# A two-helix binder surface on the TseB-like domain of *Dellaglioa*

The target is the cell wall elongation regulator TseB-like domain-containing protein from *Dellaglioa*.

Target sequence: MVTAEKEAVTIAKKYANLDKESEFYRYNRDATYFTVAGTTKANKKIYVIVAQKGGKVKVLTQANGKSKNDILTYIWDKKSPSKILNIGLGIYNDVPAWEVSYLNKKKELSYETIQFSDGKVLKSVENI

Starting binder: SEKEMKKEILKELKELKEELKKPFEEVKDYLKKMREKAEKKYDKNKNSPVAKFLAGQLKVLHYALNGGDISYDEIMDLADDAIEEASQ

Computed backbone of the complex, before any changes:
Amino acid sequence: MVTAEKEAVTIAKKYANLDKESEFYRYNRDATYFTVAGTTKANKKIYVIVAQKGGKVKVLTQANGKSKNDILTYIWDKKSPSKILNIGLGIYNDVPAWEVSYLNKKKELSYETIQFSDGKVLKSVENI
Amino acid sequence: SEKEMKKEILKELKELKEELKKPFEEVKDYLKKMREKAEKKYDKNKNSPVAKFLAGQLKVLHYALNGGDISYDEIMDLADDAIEEASQ
């Protein structure tokens, strides 16, 4: 995890114009992605999605979609979880997507894949 | 039929438990493929009695792939619980 974080930051600084990193996320569905949140020297807020295999890079402007906080707000407001387990940003069926996992009040597991661009729920497995 | 699907799920749960004894890097692609297949079955069978067996399978797969505040022993306990439920 720490080694993967350092590699992803290095790749993001070299290929995605990242200046200051602030957060690191892991996304693990069909493929694994590591995402660095941060800013460019021009203070533009970005997410840099780095594929585990091959190191391919996708750069997103945070303002062009749903932020981590937007997703967490949605989950707290609509799902009333007892605990958020994970949140990560990656590529799902060729589109940028968040995956969030959480426990409900009965401690049952849920996870959702949510499109970055507009917050559409792409996949949902609830209350398992 | 539901009986046949239950037997298939039980077989897959037993296979999953054995695969989880191996190093993660050796089995991660197997786990991802099983999760994808199980999610499709779950979506098609949400209203069936077999849904609970698929839910147990998906829970084990989620924690095996993502880790977190759960130990290896706890993941294996979840697998045993799912096997027991599917065996009844």
């Amino acid at each position: 995890m720490v080694t993967a974080e350092k590699e992803a930051v290095t790749i993001a600084k070299k290929y995605a114009n990242l200046d200051k990193e602030s957060e690191f996320y892991r996304y693990n569905r069909d493929a694994t992605y590591f995402t660095v949140a941060g800013t460019t020297k021009a203070n533009k807020k970005i997410y840099v999605i780095v594929a585990q295999k091959g190191g391919k890079v996708k750069v997103l402007t945070q303002a062009n979609g749903k932020s981590k906080n937007d997703i967490l707000t949605y989950i707290w407001d609509k799902k009333s979880p007892s605990k958020i387990l994970n949140i990560g940003l990656g590529i799902y069926n060729d589109v940028p997507a968040w995956e969030v996992s959480y426990l409900n009040k009965k401690k049952e597991l849920s996870y959702e894949t949510i499109q970055f661009s507009d917050g559409k729920v792409l996949k949902s497995v609830e209350n398992i | 039929s539901e009986k046949e699907m239950k037997k298939e799920i039980l077989k897959e749960l037993k296979e999953l438990k054995e695969e989880l004894k191996k190093p993660f890097e050796e089995v991660k692609d197997y786990l991802k493929k099983m999760r994808e297949k199980a999610e499709k079955k779950y979506d098609k069978n949400k209203n069936s009695p077999v849904a609970k067996f698929l839910a147990g399978q998906l829970k084990v797969l989620h924690y095996a792939l993502n880790g977190g505040d759960i130990s290896y022993d706890e993941i294996m306990d979840l697998a045993d619980d799912a096997i027991e439920e599917a065996s009844q």

Every structure and every outcome below was computed, reflecting only how good an interface was predicted to be; no experiment stands behind them.

## Helix 2 and the loop after helix 3

The first mutant altered the starting design, which served as the first incumbent, at two binder positions: E39H in helix 2 and D69A in the loop after helix 3. Our model suggests that this pair strongly hinders recognition of the target. In the incumbent, E39 formed a salt bridge with the target's R29, hydrogen-bonded to its Y111 and lay against Y111 and K123, while D69 formed a salt bridge with the target's K83. The mutant could not be placed with confidence, so its new contacts can't be read. A plausible reason is that both mutations removed an acid facing a basic residue, though the pair can't be separated. The incumbent stayed.

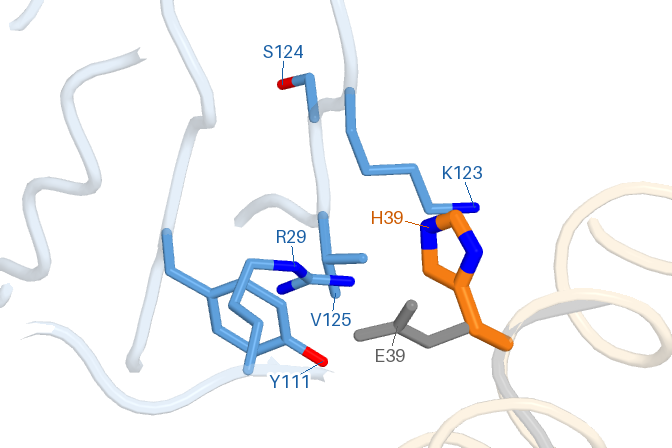
Binder mutation E39H laid onto the earlier pose, with the old side chain in gray, the new one in orange and target residues, including R29, Y111 and K123, in blue. Throughout, dashed lines are the polar contacts of just the one model drawn; the text goes by what most predictions agree on, which may be fewer bonds.

The second mutant carried one mutation, E36S, also in helix 2. It appears beneficial to binding, by a plain margin in the prediction. Contact changed little: E36 had only grazed the target's D30, and S36 did the same. The likeliest reason is charge, since glutamate put a negative group near an aspartate and serine does not. E36S was carried forward in the new incumbent.

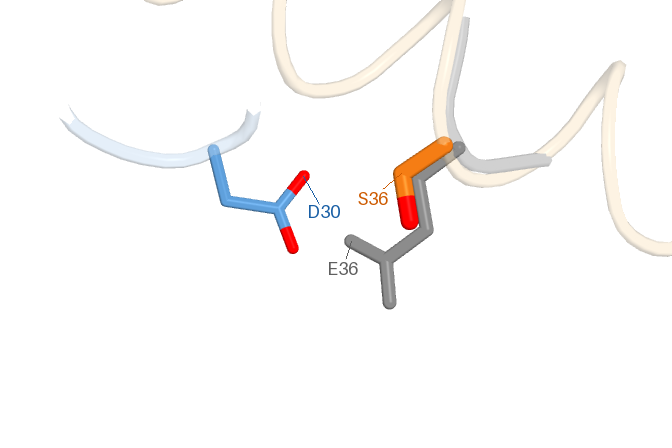
Binder mutation E36S, shown with the target's D30.

Next came R35L, E39I and D69S together, two in helix 2 and one in the loop. Under this trio, predicted affinity for the target goes down, and by a lot. R35 had hydrogen-bonded to the backbone of the target's N28 and R29, despite sitting close to R29's like charge. E39 and D69 had made the salt bridges already described. Again the model gave no trustworthy placement. All three replacements are uncharged, and L35 and I39 can't hydrogen-bond through their side chains, so lost polar pairing probably explains the fall. Which loss mattered most is unknown, and the incumbent held.

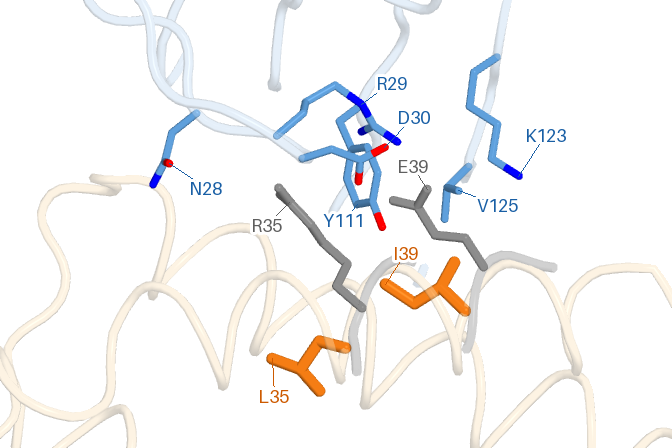
Binder mutations R35L and E39I laid onto the earlier pose, near the target's N28, R29, Y111 and K123.

Another mutant combined E39I, K40M and D43E, all in helix 2. This variant is predicted to bind the target far worse. K40 had no lasting contact with the target, whereas D43 formed a salt bridge with the target's K123. The mutant's pose was too uncertain to interpret. Because D43E keeps the negative charge, losing the one at position 39 is the more natural suspect, but the mutant doesn't prove it. The incumbent was unchanged.

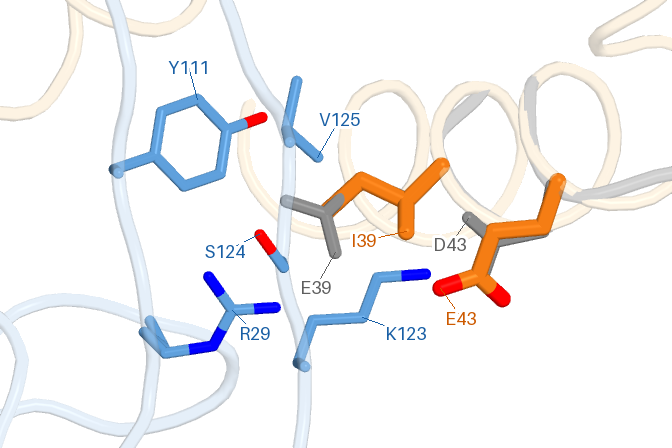
Binder mutations E39I and D43E laid onto the earlier pose, near the target's R29, Y111 and K123.

## Position 39 and its neighbors

E39K then tested this helix 2 position alone. Per the model, E39K probably impairs recognition of the target severely. Here the effect belongs to one residue. Glutamate had sat between the target's R29 and K123, both basic; lysine reverses the charge, so repulsion would be expected where there had been attraction. No confident placement emerged, and the incumbent remained.

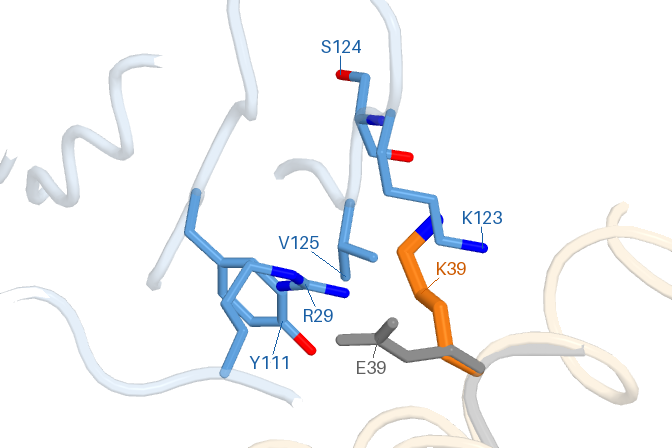
Binder mutation E39K laid onto the earlier pose, near the target's R29, Y111 and K123.

E39D, also made alone, kept the charge and shortened the side chain. Our model suggests that it, too, greatly hinders recognition of the target. Yet D39 was modelled with the salt bridge to the target's R29 and the hydrogen bond to Y111 intact, and its backbone gained a hydrogen bond to K123. It lost its contact with the face of Y111, and the binder's R35 lost its hydrogen bond to the backbone of R29. K32 of the binder even picked up contacts with the target's D30, A31 and Q52. Aspartate's shorter reach may matter, but these contacts don't account for so large a drop. The incumbent stayed.

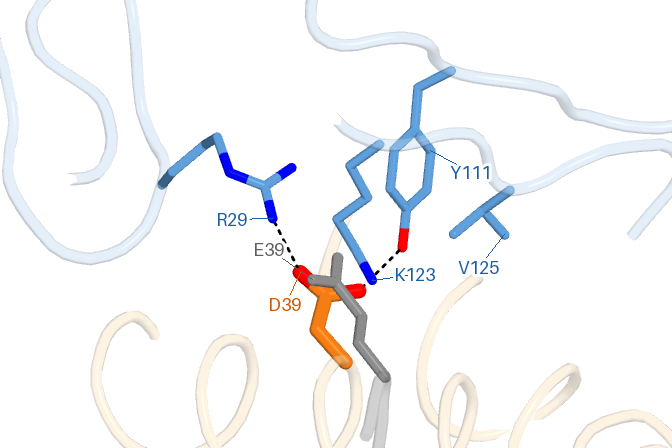
Binder mutation E39D, near the target's R29, Y111, K123 and V125.

A further mutant joined E39D to R35F in helix 2 and K59G in helix 3. The combination appears detrimental to binding, by a plain margin in the prediction. The binder shifted on the target. F35 lay against the target's R29 and Y111, and D39 bridged both R29 and K123. K59, which had touched the target's I128 and hydrogen-bonded to its backbone, gave way to a glycine that only grazed L109. Elsewhere, the binder's D29 lost its salt bridge with the target's K53. Glycine has no side chain to replace lysine's contacts, which may have contributed, but the three effects are tangled. The incumbent was kept.

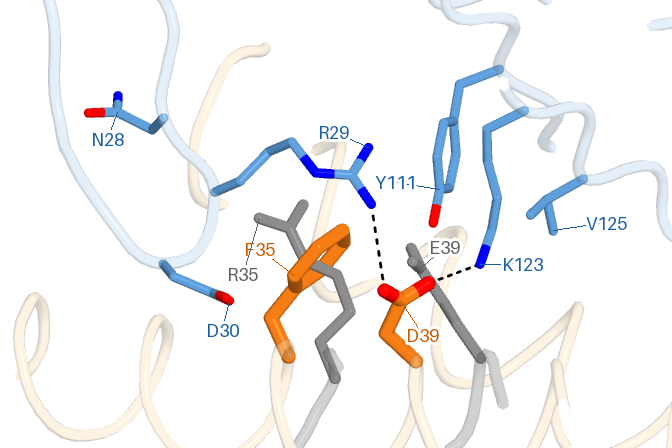
Binder mutations R35F and E39D, near the target's N28, R29, Y111 and K123.

## Position 32, early in helix 2

The following mutant paired S1N, in the binder's first loop, with K32L in helix 2. Under these mutations, predicted affinity for the target goes up plainly. Position 1 had no lasting contact before or after. K32 had hydrogen-bonded to the target's T32; L32 instead lay against the target's N28, R29 and A31. The binder's K28 took over the hydrogen bond to T32 and added one to Q52, while E39 lost its contact with the face of Y111. Leucine also removes a positive charge beside the target's R29, which may help. K32L is the likelier contributor, though S1N wasn't tested apart. Both mutations went into the new incumbent.

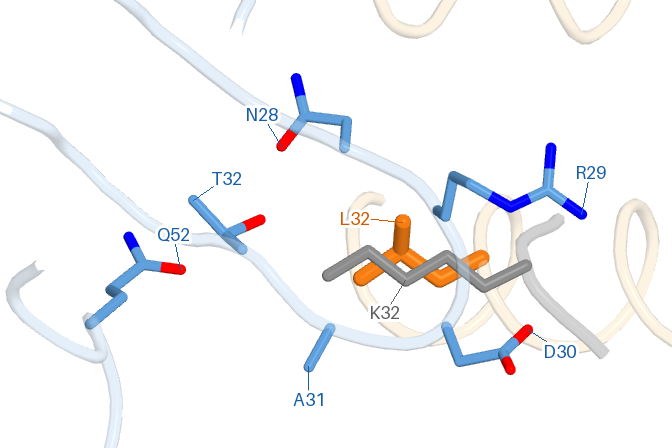
Binder mutation K32L, near the target's N28, R29, A31, T32 and Q52.

## Helix 3, its trailing loop and position 43

D43V in helix 2, K59R in helix 3 and G67A in the following loop were then combined. The variant is predicted to bind the target far worse. V43 no longer reached the target, ending D43's salt bridge with K123. R59 kept lysine's contact with the target's I128 and the hydrogen bond to its backbone, and A67 lost a slight touch on N86. E39 gained a salt bridge with K123, but D69 lost its own with K83. Fewer opposite charges meeting across the interface could explain the fall, without showing which mutation was to blame. The incumbent held.

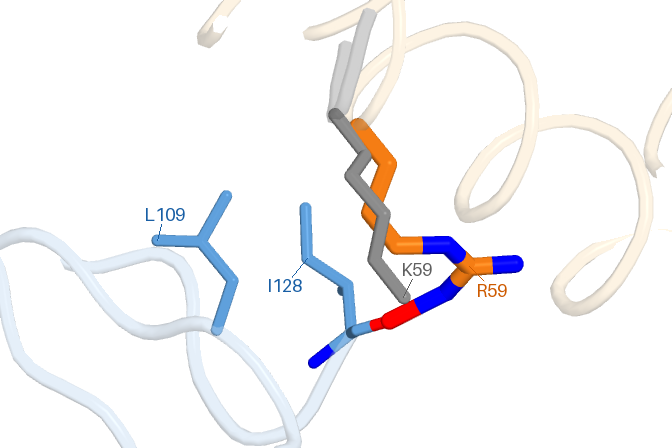
Binder mutation K59R, near the target's L109 and I128.

A55L in helix 3 came together with D69E in the loop. Per the model, the pair probably impairs recognition of the target, by a plain margin. L55 still rested on the target's I128, and E69 kept the salt bridge with K83; the only recorded loss was E39's contact with the target's V125. Both new side chains are larger, so crowding is possible, but the contacts leave the result largely unexplained. The incumbent remained.

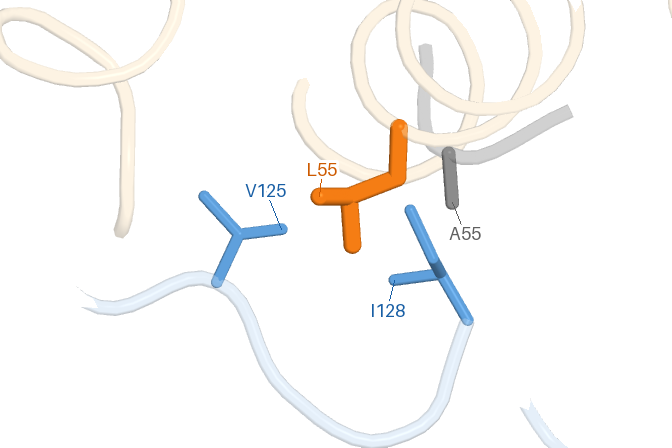
Binder mutation A55L, near the target's V125 and I128.

L32M and D43G, both in helix 2, made up another mutant. Our model suggests that together they strongly hinder recognition of the target. L32 had rested on the target's N28, R29 and A31, and D43 had bridged K123. No reliable pose was found. Methionine is still nonpolar, whereas glycine removes D43's charge altogether, so D43G looks the likelier problem, though it wasn't isolated. The incumbent stayed.

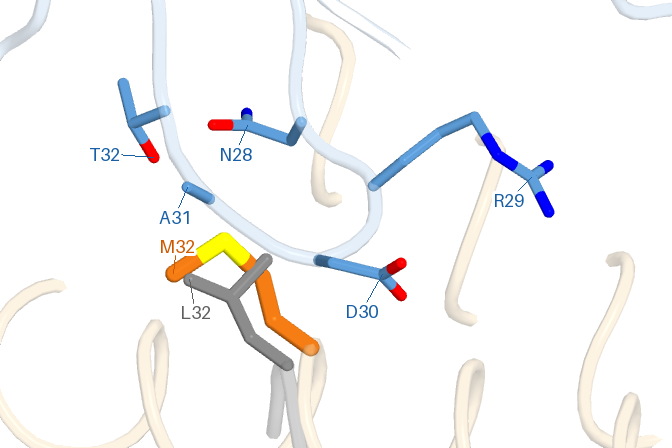
Binder mutation L32M laid onto the earlier pose, near the target's N28, R29 and A31.

## The nonpolar face of helix 3

K41R and K44A in helix 2 were joined by Y63I in helix 3. The trio appears beneficial to binding, by a large margin in the prediction. Positions 41 and 44 had no lasting target contact before or after. Y63 had lain against the target's L85; I63 moved to L109. Around it, the binder's R35 gained a salt bridge with the target's D30 and a hydrogen bond to Y111, and E39 regained contact with Y111. A purely nonpolar side chain may suit these leucines better than tyrosine, with its hydroxyl group, but the gain can't be assigned to Y63I alone. All three mutations were carried forward.

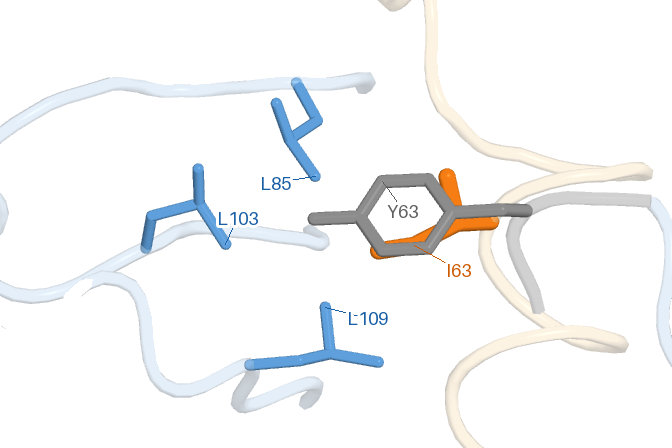
Binder mutation Y63I, near the target's L85, L103 and L109.

A55E, in helix 3, was tested alone. Under A55E, predicted affinity for the target holds steady. E55 kept alanine's contact with the target's I128. The binder's N66 gained a contact with N28, while Y42 lost one with I128. The small swap in contacts fits a neutral result, and the added charge seems neither to help nor to hurt. With no gain, the incumbent was retained.

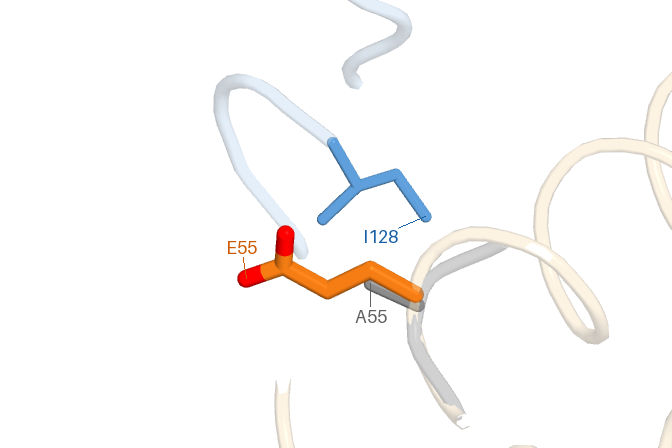
Binder mutation A55E, near the target's I128.

Y42R in helix 2 was combined with K59A in helix 3. The variant is predicted to bind the target far worse. Y42 had lain against the target's I128. K59 had touched L109 and I128 and hydrogen-bonded to the backbone of K107 and I128. The mutant had no dependable pose. Alanine can't make lysine's side-chain hydrogen bonds, a likely part of the loss, but Y42R may have contributed as well. The incumbent held.

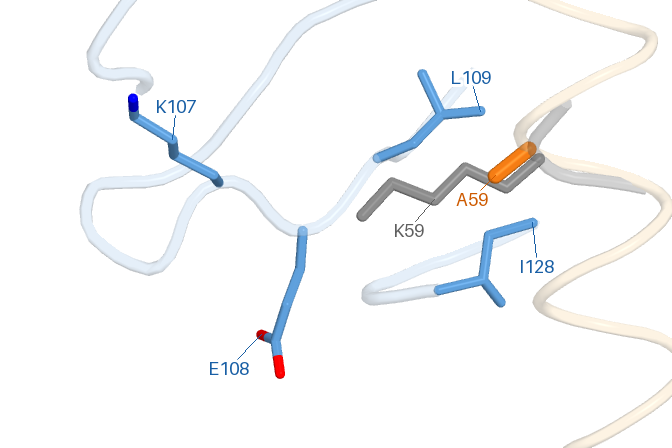
Binder mutation K59A laid onto the earlier pose, near the target's K107, L109 and I128.

I63V returned to helix 3 as a single mutation. Per the model, I63V probably leaves recognition of the target intact. V63 stayed against the target's L109, as isoleucine had. The two side chains are both nonpolar and close in size, which fits the result. The incumbent was not replaced.

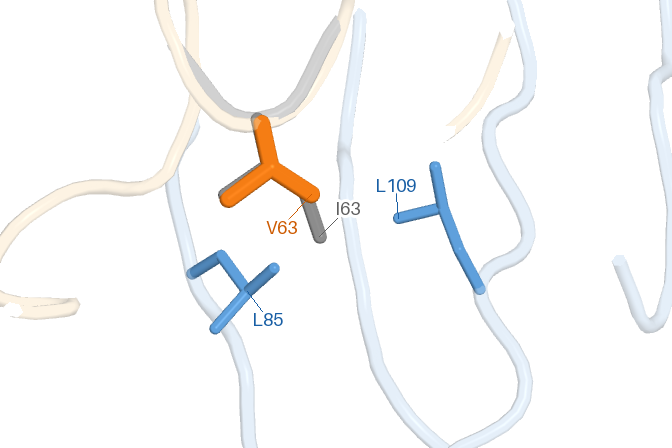
Binder mutation I63V, near the target's L85 and L109.

## Both helices together

R35H and E39L in helix 2 were combined with K59R in helix 3. Our model suggests that the trio greatly hinders recognition of the target. H35 hydrogen-bonded to the target's N28 and Y111 but lost arginine's salt bridge with D30. L39 touched R29 and Y111 without glutamate's salt bridge, and R59 kept only the hydrogen bond to the backbone of I128. The binder shifted, and K28 lost its contacts with T32 and Q52. Lost charge pairing is a reasonable explanation, though the mutations can't be separated. The incumbent stood.

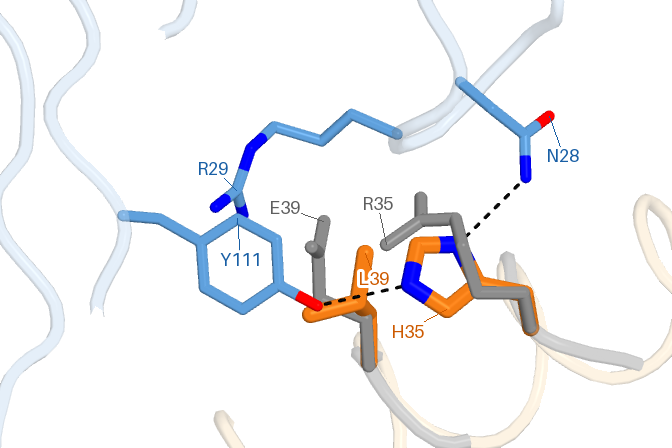
Binder mutations R35H and E39L, with the old binder laid onto the new pose, near the target's N28, R29 and Y111.

The best design overall was therefore the mutant that introduced K41R, K44A and Y63I on top of S1N, K32L and E36S. It is predicted to be far better than the starting binder.

Final binder: NEKEMKKEILKELKELKEELKKPFEEVKDYLLKMRSKAEKRYDANKNSPVAKFLAGQLKVLHIALNGGDISYDEIMDLADDAIEEASQ

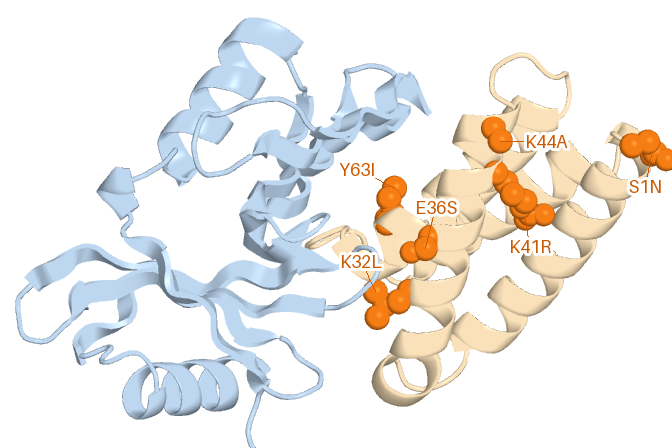
The whole final complex, with the target in pale blue, the binder in pale orange and the side chains that differ from the start as orange spheres.

## What this target wants from a binder

The predictions most clearly favor glutamate at binder position 39, facing the target's R29, Y111 and K123. Lysine and even aspartate failed there alone; histidine, isoleucine and leucine failed in combinations. An acid at 43, facing K123, also looks valuable: valine and glycine both appeared in mutants that fell, while glutamate there remains unresolved. Aspartate at 69 suits K83, but its replacements were never tested alone.

Arginine at 35 and lysine at 59 are best kept, as every mutant that changed either one was predicted to be worse, always alongside other mutations. Tyrosine at 42 deserves the same caution.

Nonpolar side chains are favored at 32, where leucine meets N28 and A31, and at 63, where isoleucine and valine serve about equally well beside L109. Serine is preferred to glutamate at 36, near the acidic D30. Position 55 accepts alanine or glutamate; leucine there was tried only in a losing pair.

Above all, the predictions advise against putting positive charge at 39, or giving up the acids that face the target's basic residues.